Biochemist: The target is an amino-acid acetyltransferase from Pseudomonadota: MKLTTVSNKRRLIIEIGYFSLMKRDNSVIGCAALYPYPDEKTAELGCVVVSPEYRKNGLADILLQHIETQARAQGLTQLFCLTTHTSHWFMERGFAPAALSDLPAKKQAFYNAGRRSKPYVKSLN

The starting minibinder is: QIFVYRLPSLEELEEIVRAKKKSKGGNALIKKFLKDVDEAKKFLKKMADKFPDADPDELGRFVQ

The two are predicted to dock like this:
Amino acid sequence: MKLTTVSNKRRLIIEIGYFSLMKRDNSVIGCAALYPYPDEKTAELGCVVVSPEYRKNGLADILLQHIETQARAQGLTQLFCLTTHTSHWFMERGFAPAALSDLPAKKQAFYNAGRRSKPYVKSLN
Amino acid sequence: QIFVYRLPSLEELEEIVRAKKKSKGGNALIKKFLKDVDEAKKFLKKMADKFPDADPDELGRFVQ
């Protein structure tokens, strides 16, 4: 038995379960991910993507609202994101600049790998 | 028409299959899950190809 083969398959299935899909007429046109940190009652909003053909139609806002609903249903009180180029879009939607120390401990260790993105936080209360 | 939905976790899928008790119903749910996984992977690859410099963990590259 190849341990790496079993591990990779299990990891892939677990990771895809963090994703939500947006479909139009049976075609995927967007997705977003929610990575929860339940012990800290927060989650990372990740990989918010809308196909270029459908941008500027408010679909990214629909994805954000969907993720916020999921997070509240899980009892989470905070979302964070890491971005370099779209901070204005998030700040218009209630995210505010945050310090690294505001992130979950596990995410802080990852962030120290020289990333240029900056954290933004939104309260769900 | 636009639909947004969360993909099931492995645990959620197993519970749904167990609750059905019949293998045909369980097989259909598994097939739908695998199709959704495949579609998600193809979409993400397409987006990564369009934005080759995007950091997979960086949100802002893909939001408009």

How does it sit?

Structural biologist: Every structure and outcome here is computed, not measured. The binder's opening strand pairs with the target's strand from F19 to K23. Its second helix lays F43 and L44 against the target's sheet, and its tail reaches target C47, T84 and R115.

Biochemist: What do V4L and L59A do?

Structural biologist: Predicted affinity rises, making this mutant the current lead. Binder L4 keeps target M22 and H66 and adds I62. Binder A59 gains backbone hydrogen bonds to target C47, V48 and L82. A smaller side chain may let the tail settle closer, though either change could be responsible.

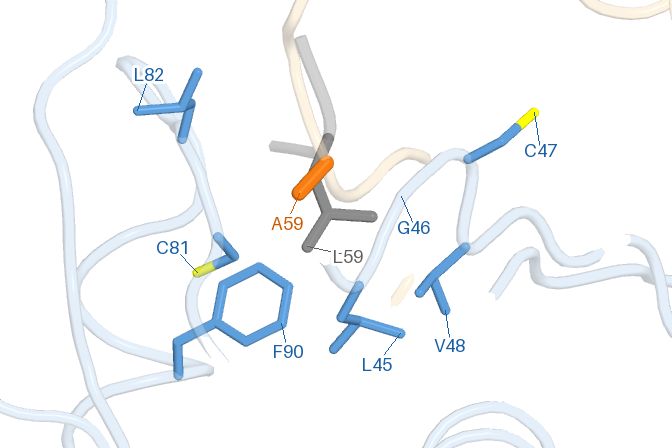
L59A near target C47, V48 and L82, with old side chains gray, new ones orange and target residues blue. Throughout, dashed lines are the polar contacts of just the one model drawn; the description keeps to bonds found in a majority of the models.

Biochemist: And I2M, F43W, E58T and R61Y?

Structural biologist: Predicted affinity falls, so the lead stays. Binder M2 loses target R24 and L59, T58 gives up glutamate's hydrogen bonds around target T83 to T86, and Y61 loses the backbone bond to target V48. W43 keeps most of phenylalanine's contacts.

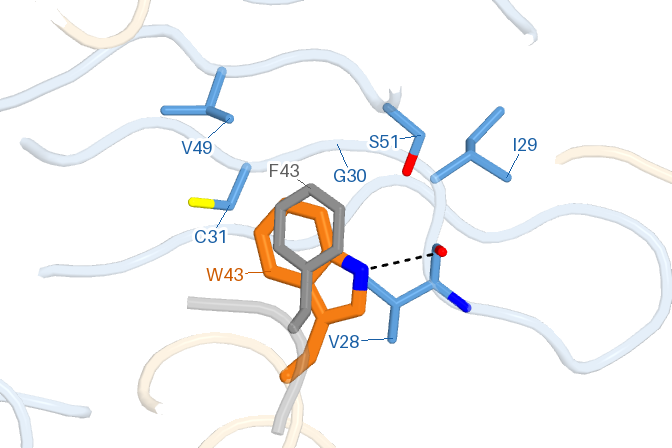
F43W beside target V28, C31 and V49.

Biochemist: How about L4G, F33M and E58Q?

Structural biologist: Predicted affinity falls sharply, and no reliable pose emerges. Glycine removes a packing side chain and could loosen the binder's strand, but that is inference.

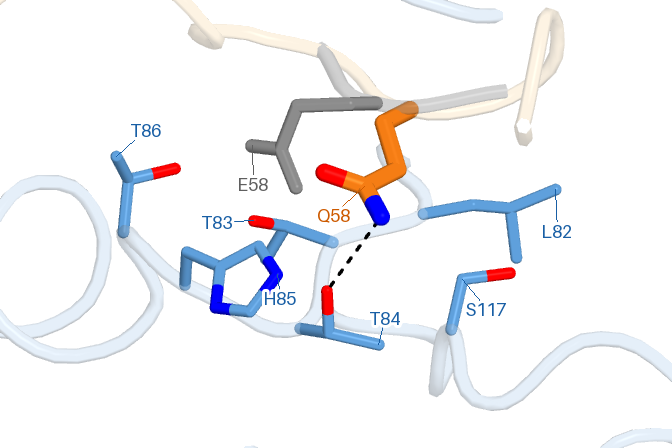
E58Q with target T83, T84 and T86.

Biochemist: Q1R, Y5F, M47N and D57E?

Structural biologist: They bring a large fall in predicted affinity. Binder F5 lacks the hydroxyl that bonded to target K23, N47 loses target P52, and E57 keeps a salt bridge to target K107 but not R115.

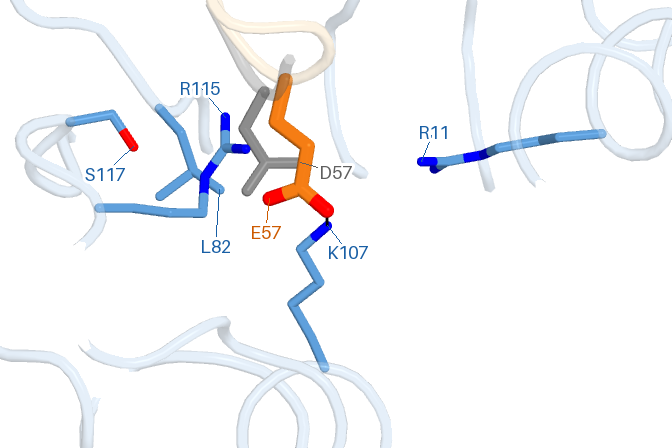
D57E near target K107 and R115.

Biochemist: What happens with R6L and L7R?

Structural biologist: Predicted affinity falls steeply, with no trustworthy placement. Binder R6 lay against target Q70, and L7 against target I16, F19 and L21. Arginine probably suits that greasy patch poorly.

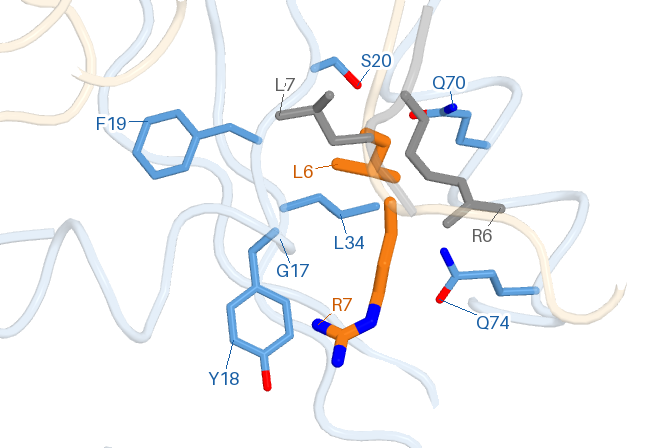
R6L and L7R with target F19 and Q70.

Biochemist: And Y5F with R6Y?

Structural biologist: Predicted affinity falls a long way. Binder F5 again loses the hydrogen bond to target K23, while Y6 leaves target Q70 for the backbone of G17. The strand still pairs, so the size of the fall is hard to explain.

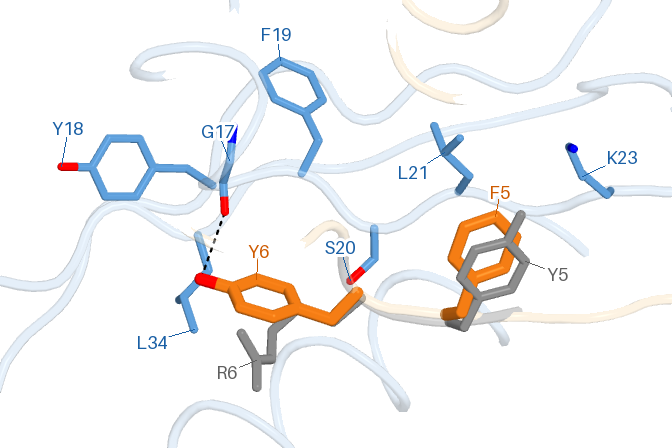
Y5F and R6Y near target G17, L21 and K23.

Biochemist: What about I2T, L4D and L10F?

Structural biologist: The fall in predicted affinity is large, and the pose is unresolved. Binder I2 and L4 both covered target M22, and polar replacements, especially a charged one, plausibly fit that surface badly.

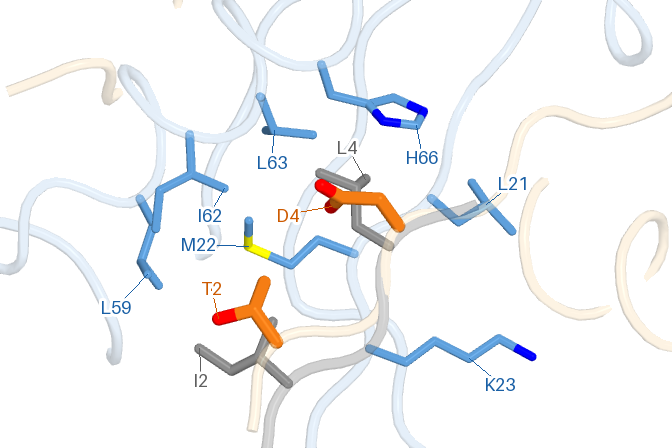
L4D and I2T by target M22, L59 and I62.

Biochemist: Q1S and V63Y?

Structural biologist: Predicted affinity falls. The binder's first residue only grazes the target either way. Binder V63 nestled among target V48, A60, T86 and W89, whereas tyrosine, perhaps too bulky, lies against target H85 instead.

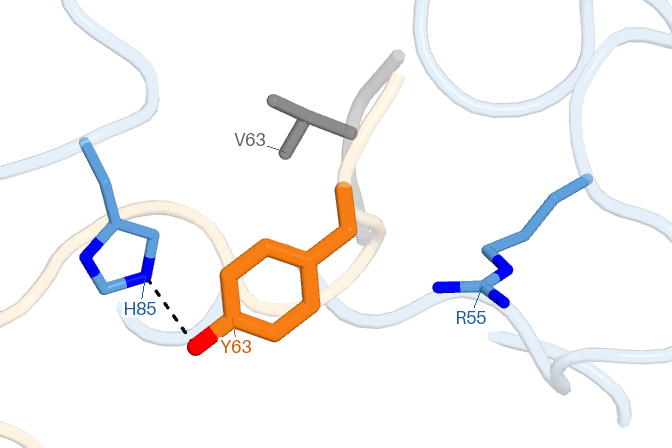
V63Y with target R55 and H85, the old binder overlaid on the new pose.

Biochemist: How do E39K, K41M, F43N and G60M fare?

Structural biologist: Here predicted affinity falls. Binder K39 forfeits the salt bridge to target K23, and N43 loses the ring's broad contact with target V28 through C31, V49 and S51. Both methionines find hydrophobic partners, apparently without compensating.

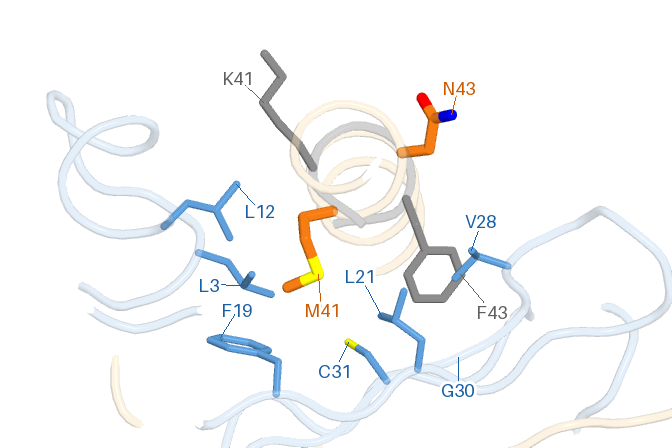
F43N and K41M near target F19, V28 and C31.

Biochemist: And L4S with M47S?

Structural biologist: Predicted affinity falls heavily. Binder S4 retains target H66 but loses M22 and I62, while S47 retains target V49 but loses P52. Serine seems too small and polar to cover these surfaces.

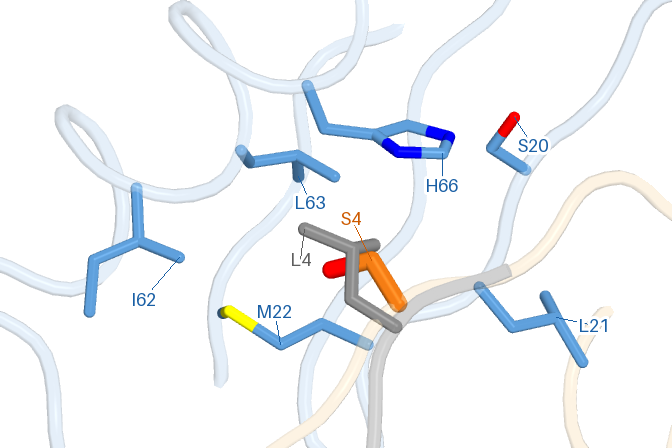
L4S beside target M22, I62 and H66.

Biochemist: What of Y5H, D36M and V63Q?

Structural biologist: Predicted affinity is about level, and the lead stands. Binder H5 keeps the strand pairing, M36 loses the salt bridge to target K23, and Q63 leaves valine's pocket for target R55. Gains elsewhere, including binder D38 pairing with target K9, may offset this.

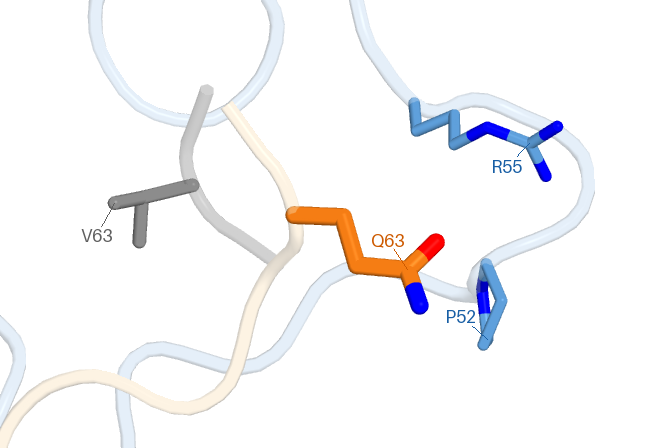
V63Q with target P52 and R55, the old binder overlaid on the new pose.

Biochemist: F3T, L44F, K46R and R61H?

Structural biologist: Predicted affinity rises, and this mutant becomes the current lead. Binder F44 keeps target F19 and C31 and also reaches L3, V6 and L12, suggesting there was hydrophobic room to fill. R46 bonds to the backbone of target V28, H61 adds target L3 and V50, and T3 preserves the strand pairing. No change can be credited alone.

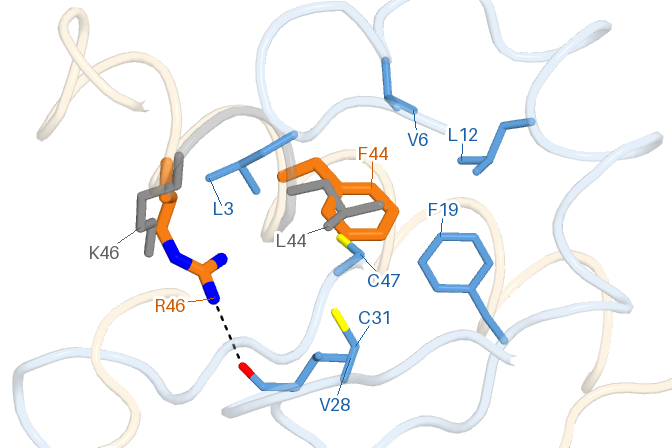
L44F and K46R with target V6, L12, F19 and V28.

Biochemist: How about E39S, D49E and Q64N?

Structural biologist: Predicted affinity holds roughly steady, so the lead is kept. These binder positions have little or no target contact before or after, which probably explains the tolerance.

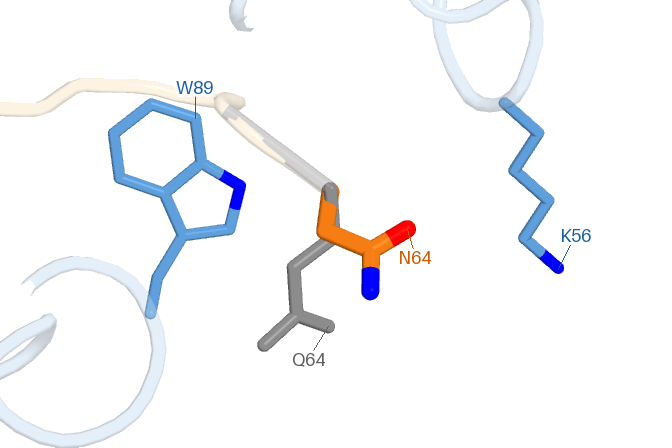
Q64N near target K56 and W89.

Biochemist: And L4M, L10W and E39T?

Structural biologist: Predicted affinity falls markedly. Binder M4 keeps leucine's partners, T39 rests on target V28, and W10 moves from target I13 and I14 to I16. Binder Y5 and R6 also lose interactions, but the contacts give no clear cause.

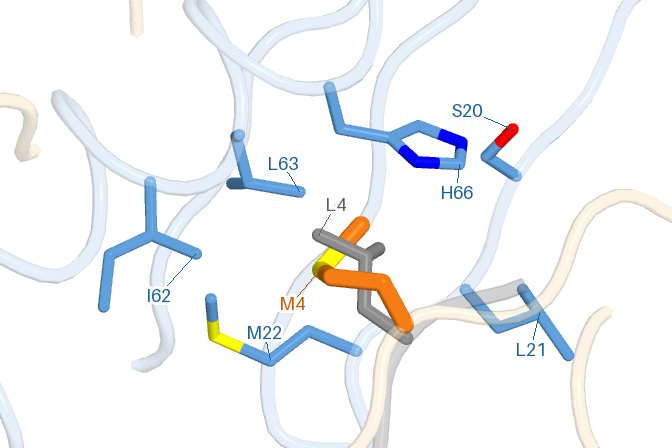
L4M among target M22, I62, L63 and H66.

Biochemist: What do R6G, S9A and G60P do?

Structural biologist: Predicted affinity falls drastically, leaving no dependable pose. Glycine removes the binder side chain that met target Q70, and proline could distort the tail next to binder A59. Both are guesses.

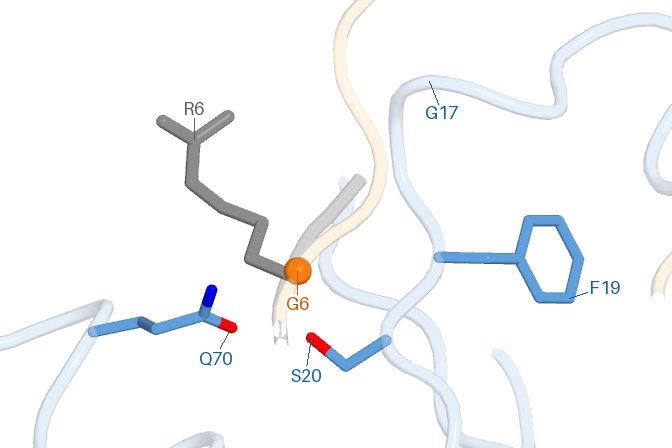
R6G near target F19, S20 and Q70.

Biochemist: L7A, F62G and V63L?

Structural biologist: Predicted affinity rises, giving a new current lead. Binder L63 sits among target V48, T86 and W89 and now reaches F90, perhaps filling the pocket better. G62 trades ring packing for a backbone bond to target R55. A7 loses target L21 but keeps its backbone bond to F19.

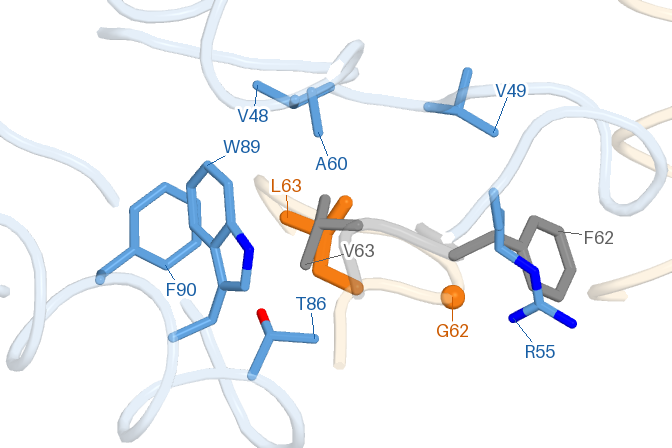
V63L and F62G with target R55, W89 and F90.

Biochemist: And I2E, A7L, E58D and G62V?

Structural biologist: Predicted affinity falls. Binder E2 gains a salt bridge to target R24 but loses I29 and L59. The shorter D58 loses the bond to target T84's side chain. L7 regains target L21 and V62 exchanges target R55 for V48 and W89, seemingly without making up the difference.

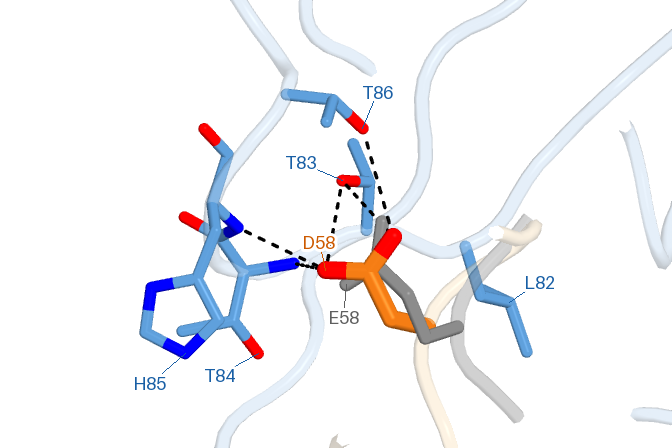
E58D beside target T83, T84 and T86.

Biochemist: Which design comes out best overall?

Structural biologist: The one carrying F3T, V4L, L7A, L44F, K46R, L59A, R61H, F62G and V63L. Its predicted affinity is far above the start's, and its interface is modelled confidently: QITLYRAPSLEELEEIVRAKKKSKGGNALIKKFLKDVDEAKKFFKRMADKFPDADPDEAGHGLQ

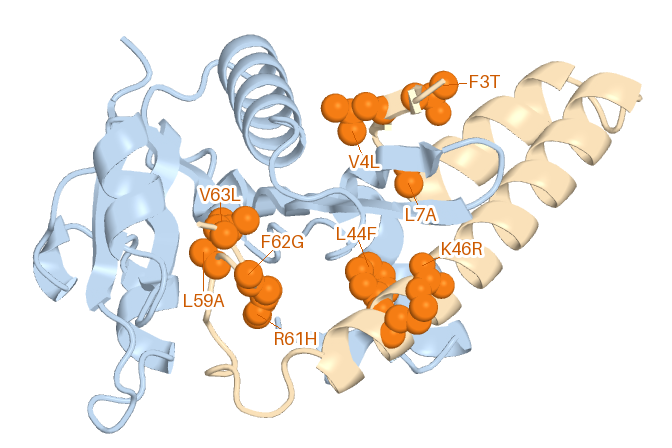
The final complex, with the target pale blue, the binder pale orange and side chains differing from the start as orange spheres.

Biochemist: So what does this target want?

Structural biologist: The changes came in groups, so single positions remain uncertain. The predictions favor a binder strand paired with target F19 to K23, with I2 and L4 covering target M22 and R6 against target Q70. On the binder's helix, they favor phenylalanines at 43 and 44 over the target's hydrophobic sheet, and M47 reaching target V49 and P52.

In the binder's tail, they favor D57 near target R115, E58 bonding to the threonines of the target's T83 to T86 loop, a small A59 allowing backbone bonds, and leucine at 63 beside target W89 and F90.

They disfavor small or polar residues at binder positions 2, 4, 43 and 47, any tested replacement of R6 or E58, and tyrosine at 63. Binder positions 49 and 64 look more forgiving.